User: How can a small helical binder grip a site where exposed greasy side chains sit among charged and polar ones? The target is an Fe-S metabolism associated domain-containing protein from Alteromonadaceae, and the binder has 67 residues.

Target: MGDIFQPGPVALSVQQARGWDNQLRALMLAGKQLPILPESQRTTEYEVQGCESQVWLQVTTAQQQIALRAFSPSKIVRGLLALICEALAGKTAEQIRAFDLQRYLAEINLERHLSQSRNNGLHQVMQAILNQI

Starting binder: NNEEKEEKKQEFKKMIKIVFELEKKAAGDEKKRRELEQIMPDLVDLAEQLLDDNEDFDPFEFIKKLR

Here is the predicted structure of the unmutated complex.
């Protein structure tokens, strides 16, 4: 199976931040790279269930590759979404099914600083993606 | 409103001091580590709200100066 994911520029900026505060700031800045779901499309169809913060997520497929757009009013959640979008963009459904979110978060040194609530929300986002591929 | 924004700033300043004290004590102290894990999400949420609500107060610059 091998490592199917290497940290991209967004993930590297988070990984290289030292200390919880610099890492959270890196997450906030990473959210500026999120492919944005336009407000007109933030409907119940795209709303991810079970997240404490509101999340909308659109999954599209072109040429057997996944494209993601998302939004949350939370700047930190947008940063977390940007990490997921970067990791999964351009991947096939088979590659995404093999994605290990917890391993990825550990490799970029983020797992230790996420609350249980944030972790649960990210898993709900992953389940929503998996259910659409 | 201005009163709610000031209340959030004061709560943030209070919480950040608690977090810094817990960080100093958390090595080798499981109870302090768990307390840190419990308060950290609330601190993050409050910092995020301050960034959204108050353009004149940057919580991360405040943290930087306090360290």
């Amino acid at each position: 199976m091998g490592d199917i994911f290497q940290p991209g520029p967004v993930a590297l900026s988070v990984q290289q931040a030292r200390g919880w505060d610099n890492q959270l700031r890196a997450l906030m800045l990473a959210g500026k790279q999120l492919p944005i779901l336009p407000e007109s499309q933030r409907t119940t169809e795209y709303e991810v269930q079970g997240c404490e913060s509101q999340v909308w997520l659109q999954v599209t497929t072109a040429q057997q590759q996944i494209a993601l757009r998302a939004f949350s009013p939370s700047k930190i959640v947008r940063g977390l979404l940007a990490l997921i979008c970067e990791a999964l963009a351009g991947k096939t459904a088979e590659q995404i099914r093999a994605f290990d979110l917890q391993r990825y978060l550990a490799e970029i040194n983020l797992e230790r600083h996420l609350s249980q609530s944030r972790n649960n929300g990210l898993h709900q986002v992953m389940q929503a993606i998996l259910n659409q591929i | 409103n201005n009163e709610e924004k000031e209340e959030k700033k004061q709560e943030f300043k209070k919480m950040i001091k608690i977090v810094f004290e817990l960080e100093k004590k958390a090595a080798g102290d499981e109870k302090k580590r768990r307390e840190l894990e419990q308060i950290m999400p609330d601190l993050v949420d409050l910092a995020e709200q301050l960034l959204d609500d108050n353009e004149d107060f940057d919580p991360f610059e405040f943290i930087k100066k306090l360290r």

Advisor: It has to cover nonpolar surface without stranding polar groups. At the start, several binder side chains surround target Trp20, while the binder's second helix runs past target Ser74, Lys75 and Ile76. All structures and binding outcomes here come from computation, not experiment.

User: In the first round, is the binder with Glu48 to Ile predicted to be worse at binding than the starting design?

Advisor: No, it is far better, and becomes the current lead. Glu48 forms a salt bridge with target Arg118 and a hydrogen bond to the Lys75 backbone. Ile trades these for nonpolar contact with target Leu24 and Ile76, probably sparing the cost of partly burying a charge.

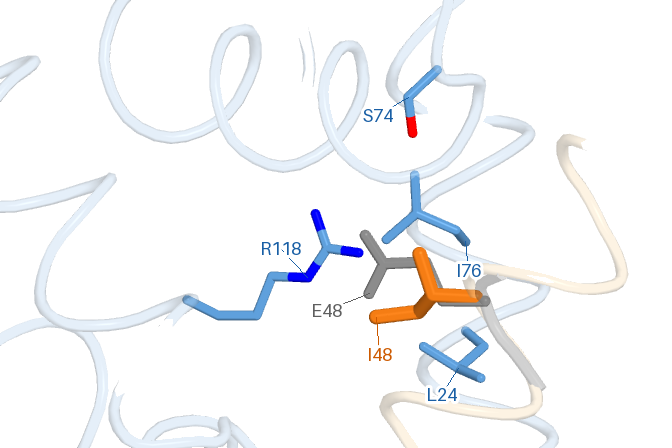
Glu48 to Ile near target Leu24, Ser74, Ile76 and Arg118, with the old side chain gray, the new one orange and target residues blue. In every panel, a dashed line is a polar contact in that particular model; only those that persist from model to model count as bonds in the text.

User: Is predicted binding impaired by Pro41 to Lys?

Advisor: Yes, impaired, so the change is dropped. Pro41 touches target Ser115, and Lys extends that contact to Arg112, His113 and Leu114. The added contact does not explain the loss.

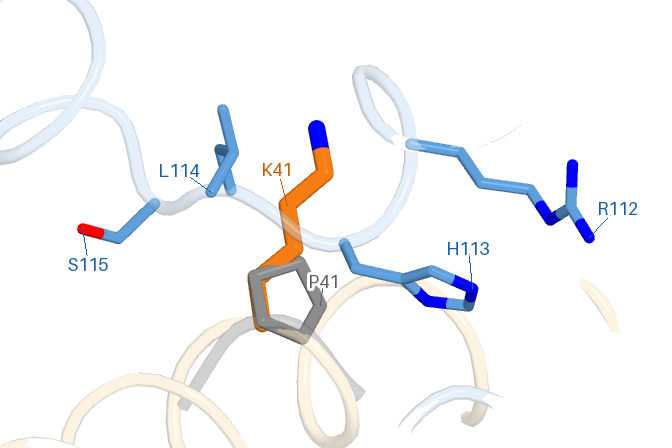
Pro41 to Lys beside target Arg112, His113, Leu114 and Ser115.

User: Does Ile48 to Val make this a weaker binder in the model?

Advisor: Yes, weaker, and Ile stays. Both touch target Leu24 and Ile76, but Val is one carbon smaller and probably fills the space less well.

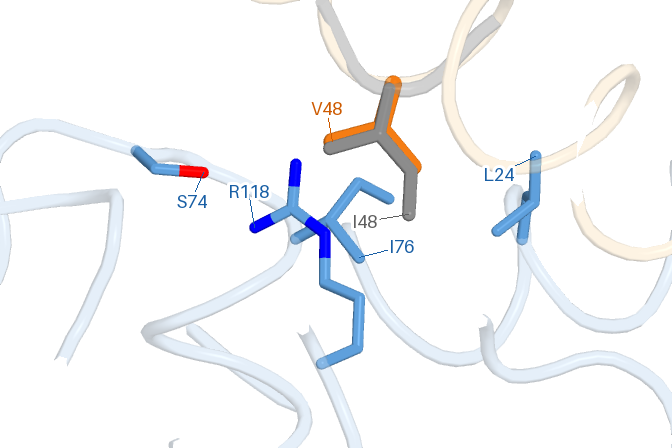
Ile48 to Val near target Leu24, Ser74, Ile76 and Arg118.

User: Is the variant with Pro41 to Tyr, Ala47 to Val and Phe60 to Lys predicted to bind worse than the current lead?

Advisor: Yes, far worse, and it is discarded. In the lead, Pro41 meets target Ser115, Ala47 meets Trp20, and Phe60 covers Asp21, Leu24, Arg25 and Met28. The variant has no reliable docking position, and no single change can be blamed.

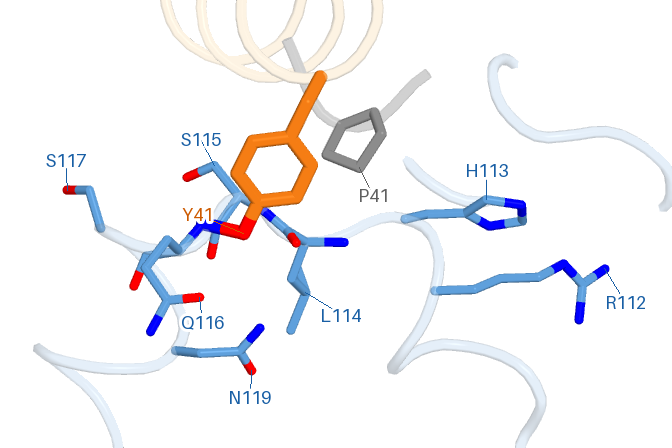
Pro41 to Tyr with target Arg112 through Ser117 and Asn119.

User: Does Val44 to Met impair computed binding?

Advisor: Yes, it does, so Val stays. Met keeps Val's contacts with target Trp20 and Leu24 and adds His113. However, binder Ala47 loses target Trp20 and binder Ile48 loses target Leu24, suggesting that the longer chain displaces its neighbors.

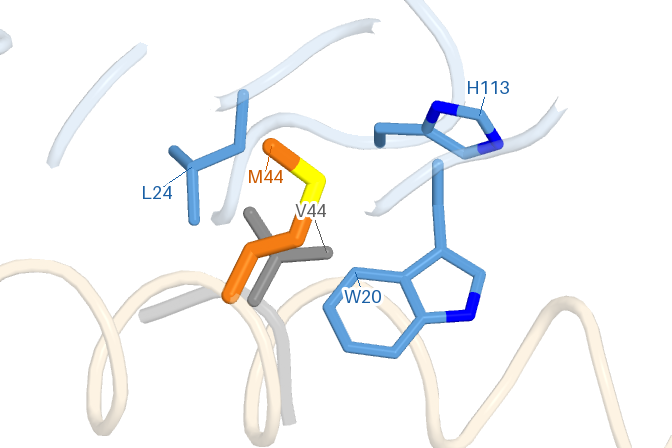
Val44 to Met among target Trp20, Leu24 and His113.

User: Do Met40 to Phe, Pro41 to Ser and Ile63 to Pro give a weaker predicted binder?

Advisor: Yes, far weaker, and none is kept. Met40 and Ile63 normally flank target Trp20, with Pro41 at Ser115, but this variant cannot be placed with confidence. Proline may disrupt the third helix, though its effect is not isolated.

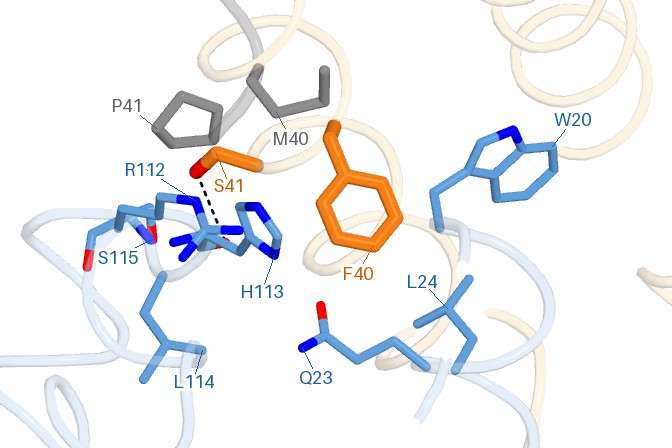
Pro41 to Ser and Met40 to Phe near target Trp20, Leu24 and Arg112 through Ser115.

User: Is the Asp52 to His variant expected to bind worse than the current lead?

Advisor: No, better, and it takes the lead. Asp52 hydrogen-bonds to target Ser74 and the Lys75 backbone, whereas His rests against Pro73 and Ser74. Binder Val19, Phe20 and Glu23 also engage target Trp20 as Val44 and Ala47 leave it, so the gain may partly reflect a reseated interface.

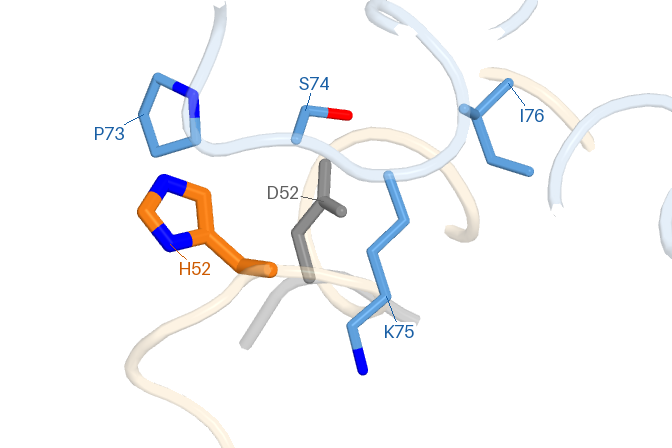
Asp52 to His beside target Pro73, Ser74, Lys75 and Ile76.

User: Is modelled binding impaired by Pro41 to Phe, Asp45 to Gln and Arg67 to Val?

Advisor: Yes, severely, so the lead stands. Pro41 lies along target His113 to Ser115, Asp45 bonds to Ser115 and Arg118, and Arg67 pairs with Asp21. No trustworthy complex emerges for the variant. Removing the charges behind those salt bridges may contribute, as may the bulky Phe.

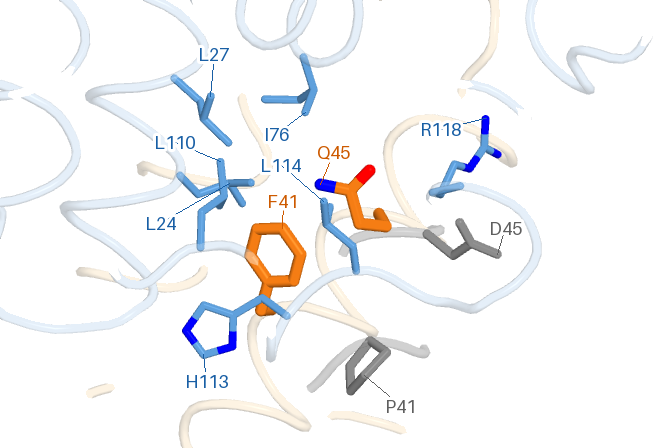
Pro41 to Phe and Asp45 to Gln, laid onto the earlier pose, near target Leu24, Ile76, His113, Leu114 and Arg118.

User: Do Phe20 to Tyr, Asp45 to Ser and Phe60 to Met weaken predicted binding?

Advisor: Yes, greatly, and they are dropped. The changes disturb binder Phe20 against target Trp20, Asp45's salt bridge to target Arg118, and Phe60's cover of target Leu24, Arg25 and Met28. The new arrangement is too uncertain to show which matters most.

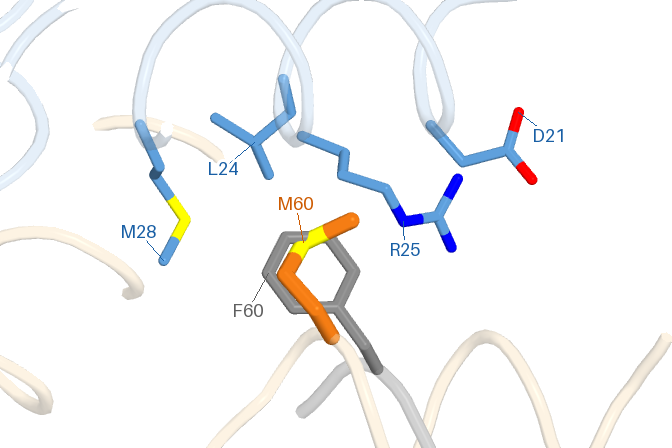
Phe60 to Met near target Asp21, Leu24, Arg25 and Met28.

User: With Met40 to Leu, Ile48 to Asp and Asp53 to Leu, is the binder predicted to do worse than the current lead?

Advisor: Yes, far worse, so nothing carries forward. Leu40 keeps target Trp20 but loses His113. Asp48 gains polar bonds to target Ser53, Ser74 and Arg118 but leaves Ile76. Leu53 gives up Asp53's links to target Pro73 and Arg78. The result fits a nonpolar preference at 48 without proving it.

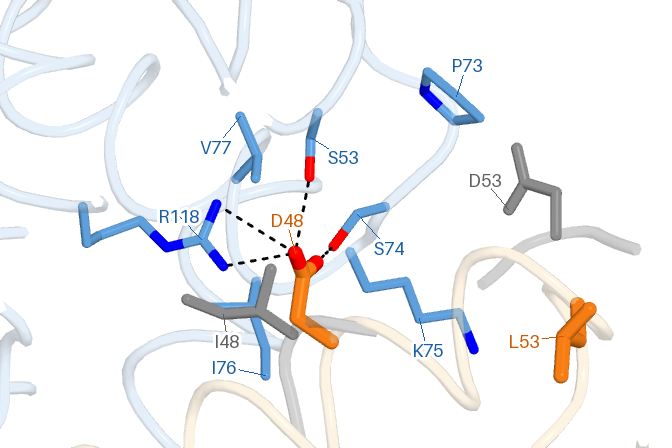
Ile48 to Asp and Asp53 to Leu near target Ser53, Pro73 through Val77 and Arg118.

User: Is computed binding impaired by Glu23 to His?

Advisor: Yes, badly, and Glu stays. Glu23 hydrogen-bonds to target Trp20, while His finds no lasting partner. The binder shifts, and its Ile16 and Val19 lose that tryptophan, so the bond probably helps position the first helix.

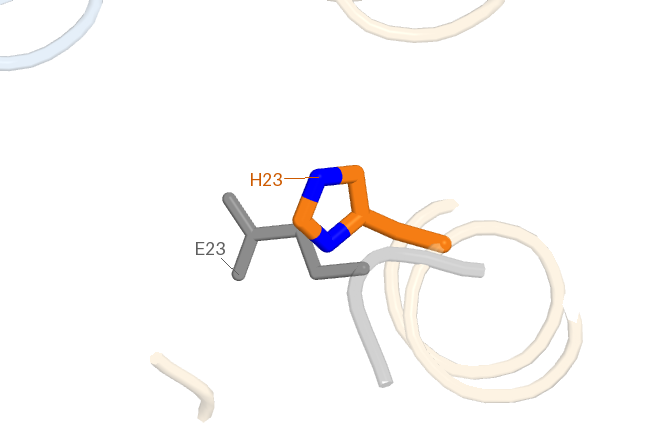
Glu23 to His, with the old binder laid onto the new pose and no target residue near enough to draw.

User: Do Pro41 to Lys, Leu51 to Glu and Glu55 to Pro make this a weaker binder in the model?

Advisor: No, a stronger one, and all three enter the current lead. Lys41 lies along target His113 to Ser115, as Pro did. Glu51 loses Leu's contact with target Met28 but stays against Lys75 and Ile76, hydrogen-bonding to Ser74 and the Lys75 backbone. Pro55 only grazes target Lys75, where Glu55 had no steady partner. This round cannot divide the credit.

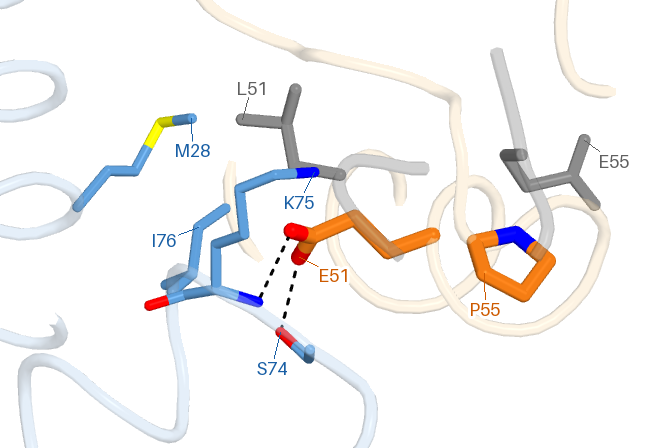
Leu51 to Glu and Glu55 to Pro near target Met28, Ser74, Lys75 and Ile76.

User: Is the variant with Val19 to Ile, Glu37 to Gln and Ala47 to Leu expected to bind worse than that lead?

Advisor: Yes, far worse, and it is set aside. Positions 19 and 37 keep their respective target partners, Trp20 and Arg112. Leu47 presses on target Ile76, which Ala only brushes, and binder Glu51 loses its packing against target Lys75 and Ile76. Crowding is a possible cause.

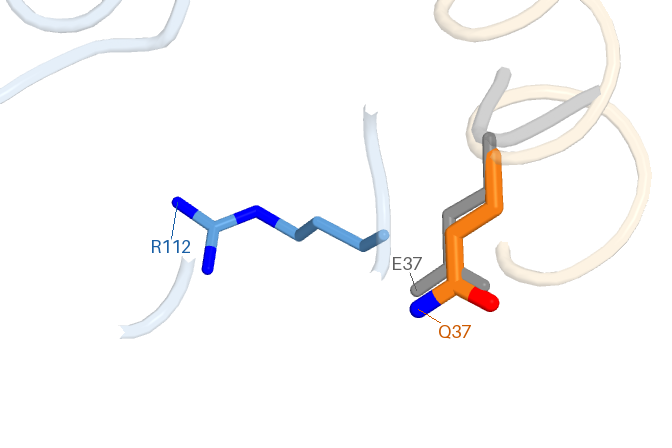
Glu37 to Gln beside target Arg112.

User: Is predicted binding impaired by Val19 to Ile alone?

Advisor: No, it is essentially preserved, and the lead keeps Val. Both touch target Trp20, and the extra carbon seems to add little.

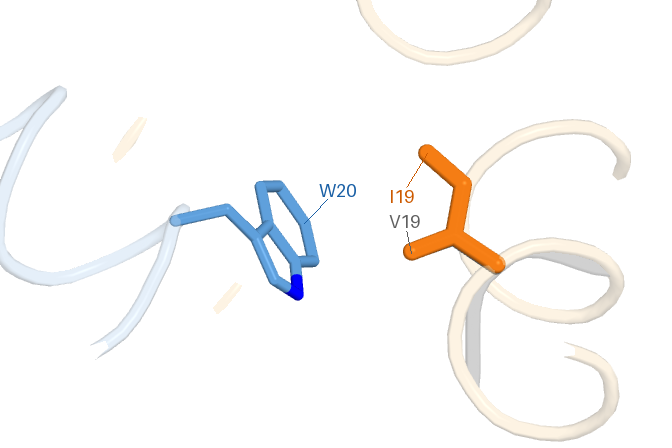
Val19 to Ile beside target Trp20.

User: Does Ala47 to Leu alone give a weaker modelled binder?

Advisor: Yes, weaker, so Ala stays. Leu reaches target Leu24 and Ile76, but binder Glu51 again loses Ile76. A large side chain here appears to compete with its neighbor for room.

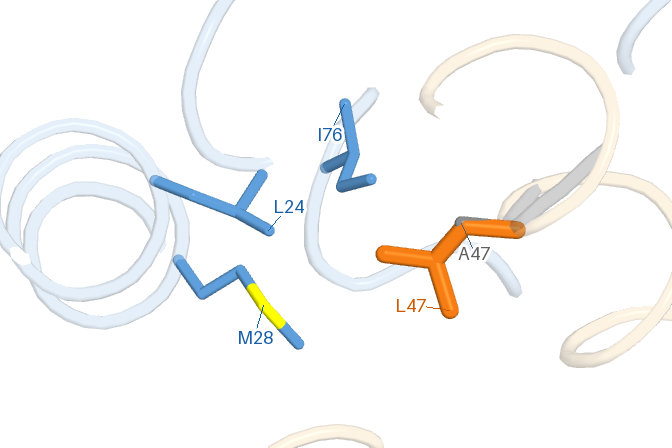
Ala47 to Leu near target Leu24, Met28 and Ile76.

User: Is the Glu51 to Leu variant predicted to bind worse than the current lead?

Advisor: Yes, far worse, and Glu remains. Leu still touches target Ser74, Lys75 and Ile76 but cannot make Glu's side-chain hydrogen bonds, and binder Phe60 loses target Met28. This isolates Glu51 as important in this lead, probably through those bonds.

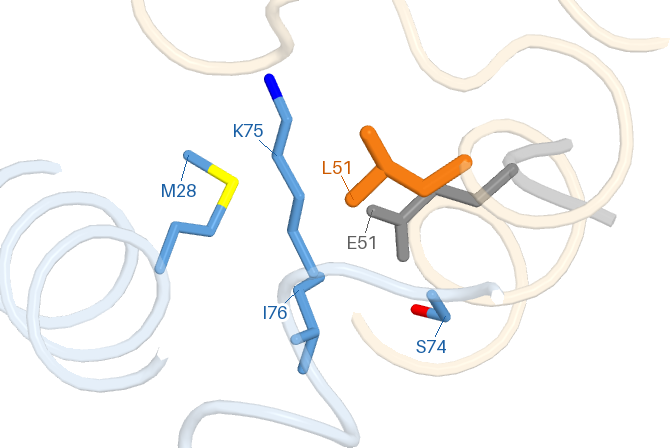
Glu51 to Leu near target Met28, Ser74, Lys75 and Ile76.

User: Is computed binding impaired by Glu37 to Gln alone?

Advisor: No, it is about the same, and the lead is unchanged. Both residues rest against target Arg112 without a salt bridge, so the charge seems dispensable.

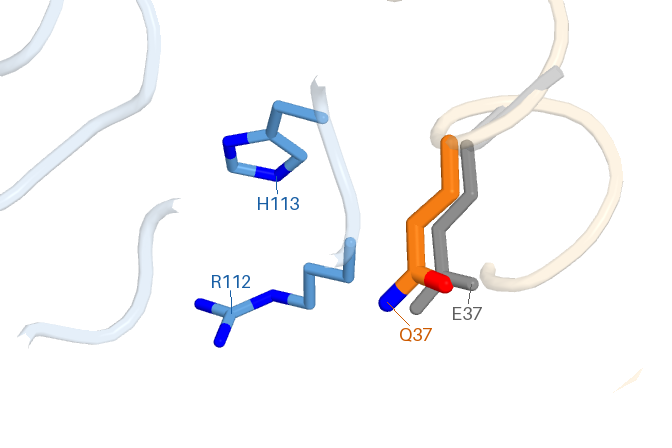
Glu37 to Gln near target Arg112 and His113.

User: Which design is best overall?

Advisor: It combines Pro41 to Lys, Glu48 to Ile, Leu51 to Glu, Asp52 to His and Glu55 to Pro. It is predicted to bind far better than the start, with a confidently modelled interface.

Final binder: NNEEKEEKKQEFKKMIKIVFELEKKAAGDEKKRRELEQIMKDLVDLAIQLEHDNPDFDPFEFIKKLR

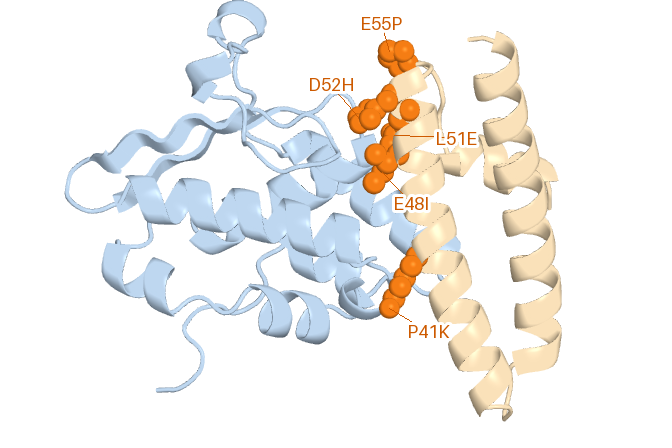
The whole final complex, with the target pale blue, the binder pale orange and side chains that differ from the start as orange spheres.

User: What does this target want from a binder?

Advisor: The predictions favor a nonpolar collar around target Trp20, made by binder Val19, Phe20, Met40, Leu43 and Ile63, with Glu23 supplying a hydrogen bond. Near target Ile76, they favor Ile at 48 over a smaller or acidic residue. Along target Pro73 to Lys75, they favor a hydrogen-bonding Glu at 51 and His at 52.

The best design also keeps Phe60 against target Met28, Asp45 paired with target Arg118, and Arg67 paired with target Asp21, though none is tested alone. Its Lys41 is not an established gain, since that change by itself lowers predicted binding in an earlier lead. Conservative changes at 19 and 37 are tolerated. The predictions argue against extra bulk at 44 or 47, and against giving up the hydrogen bonds at 23 or 51.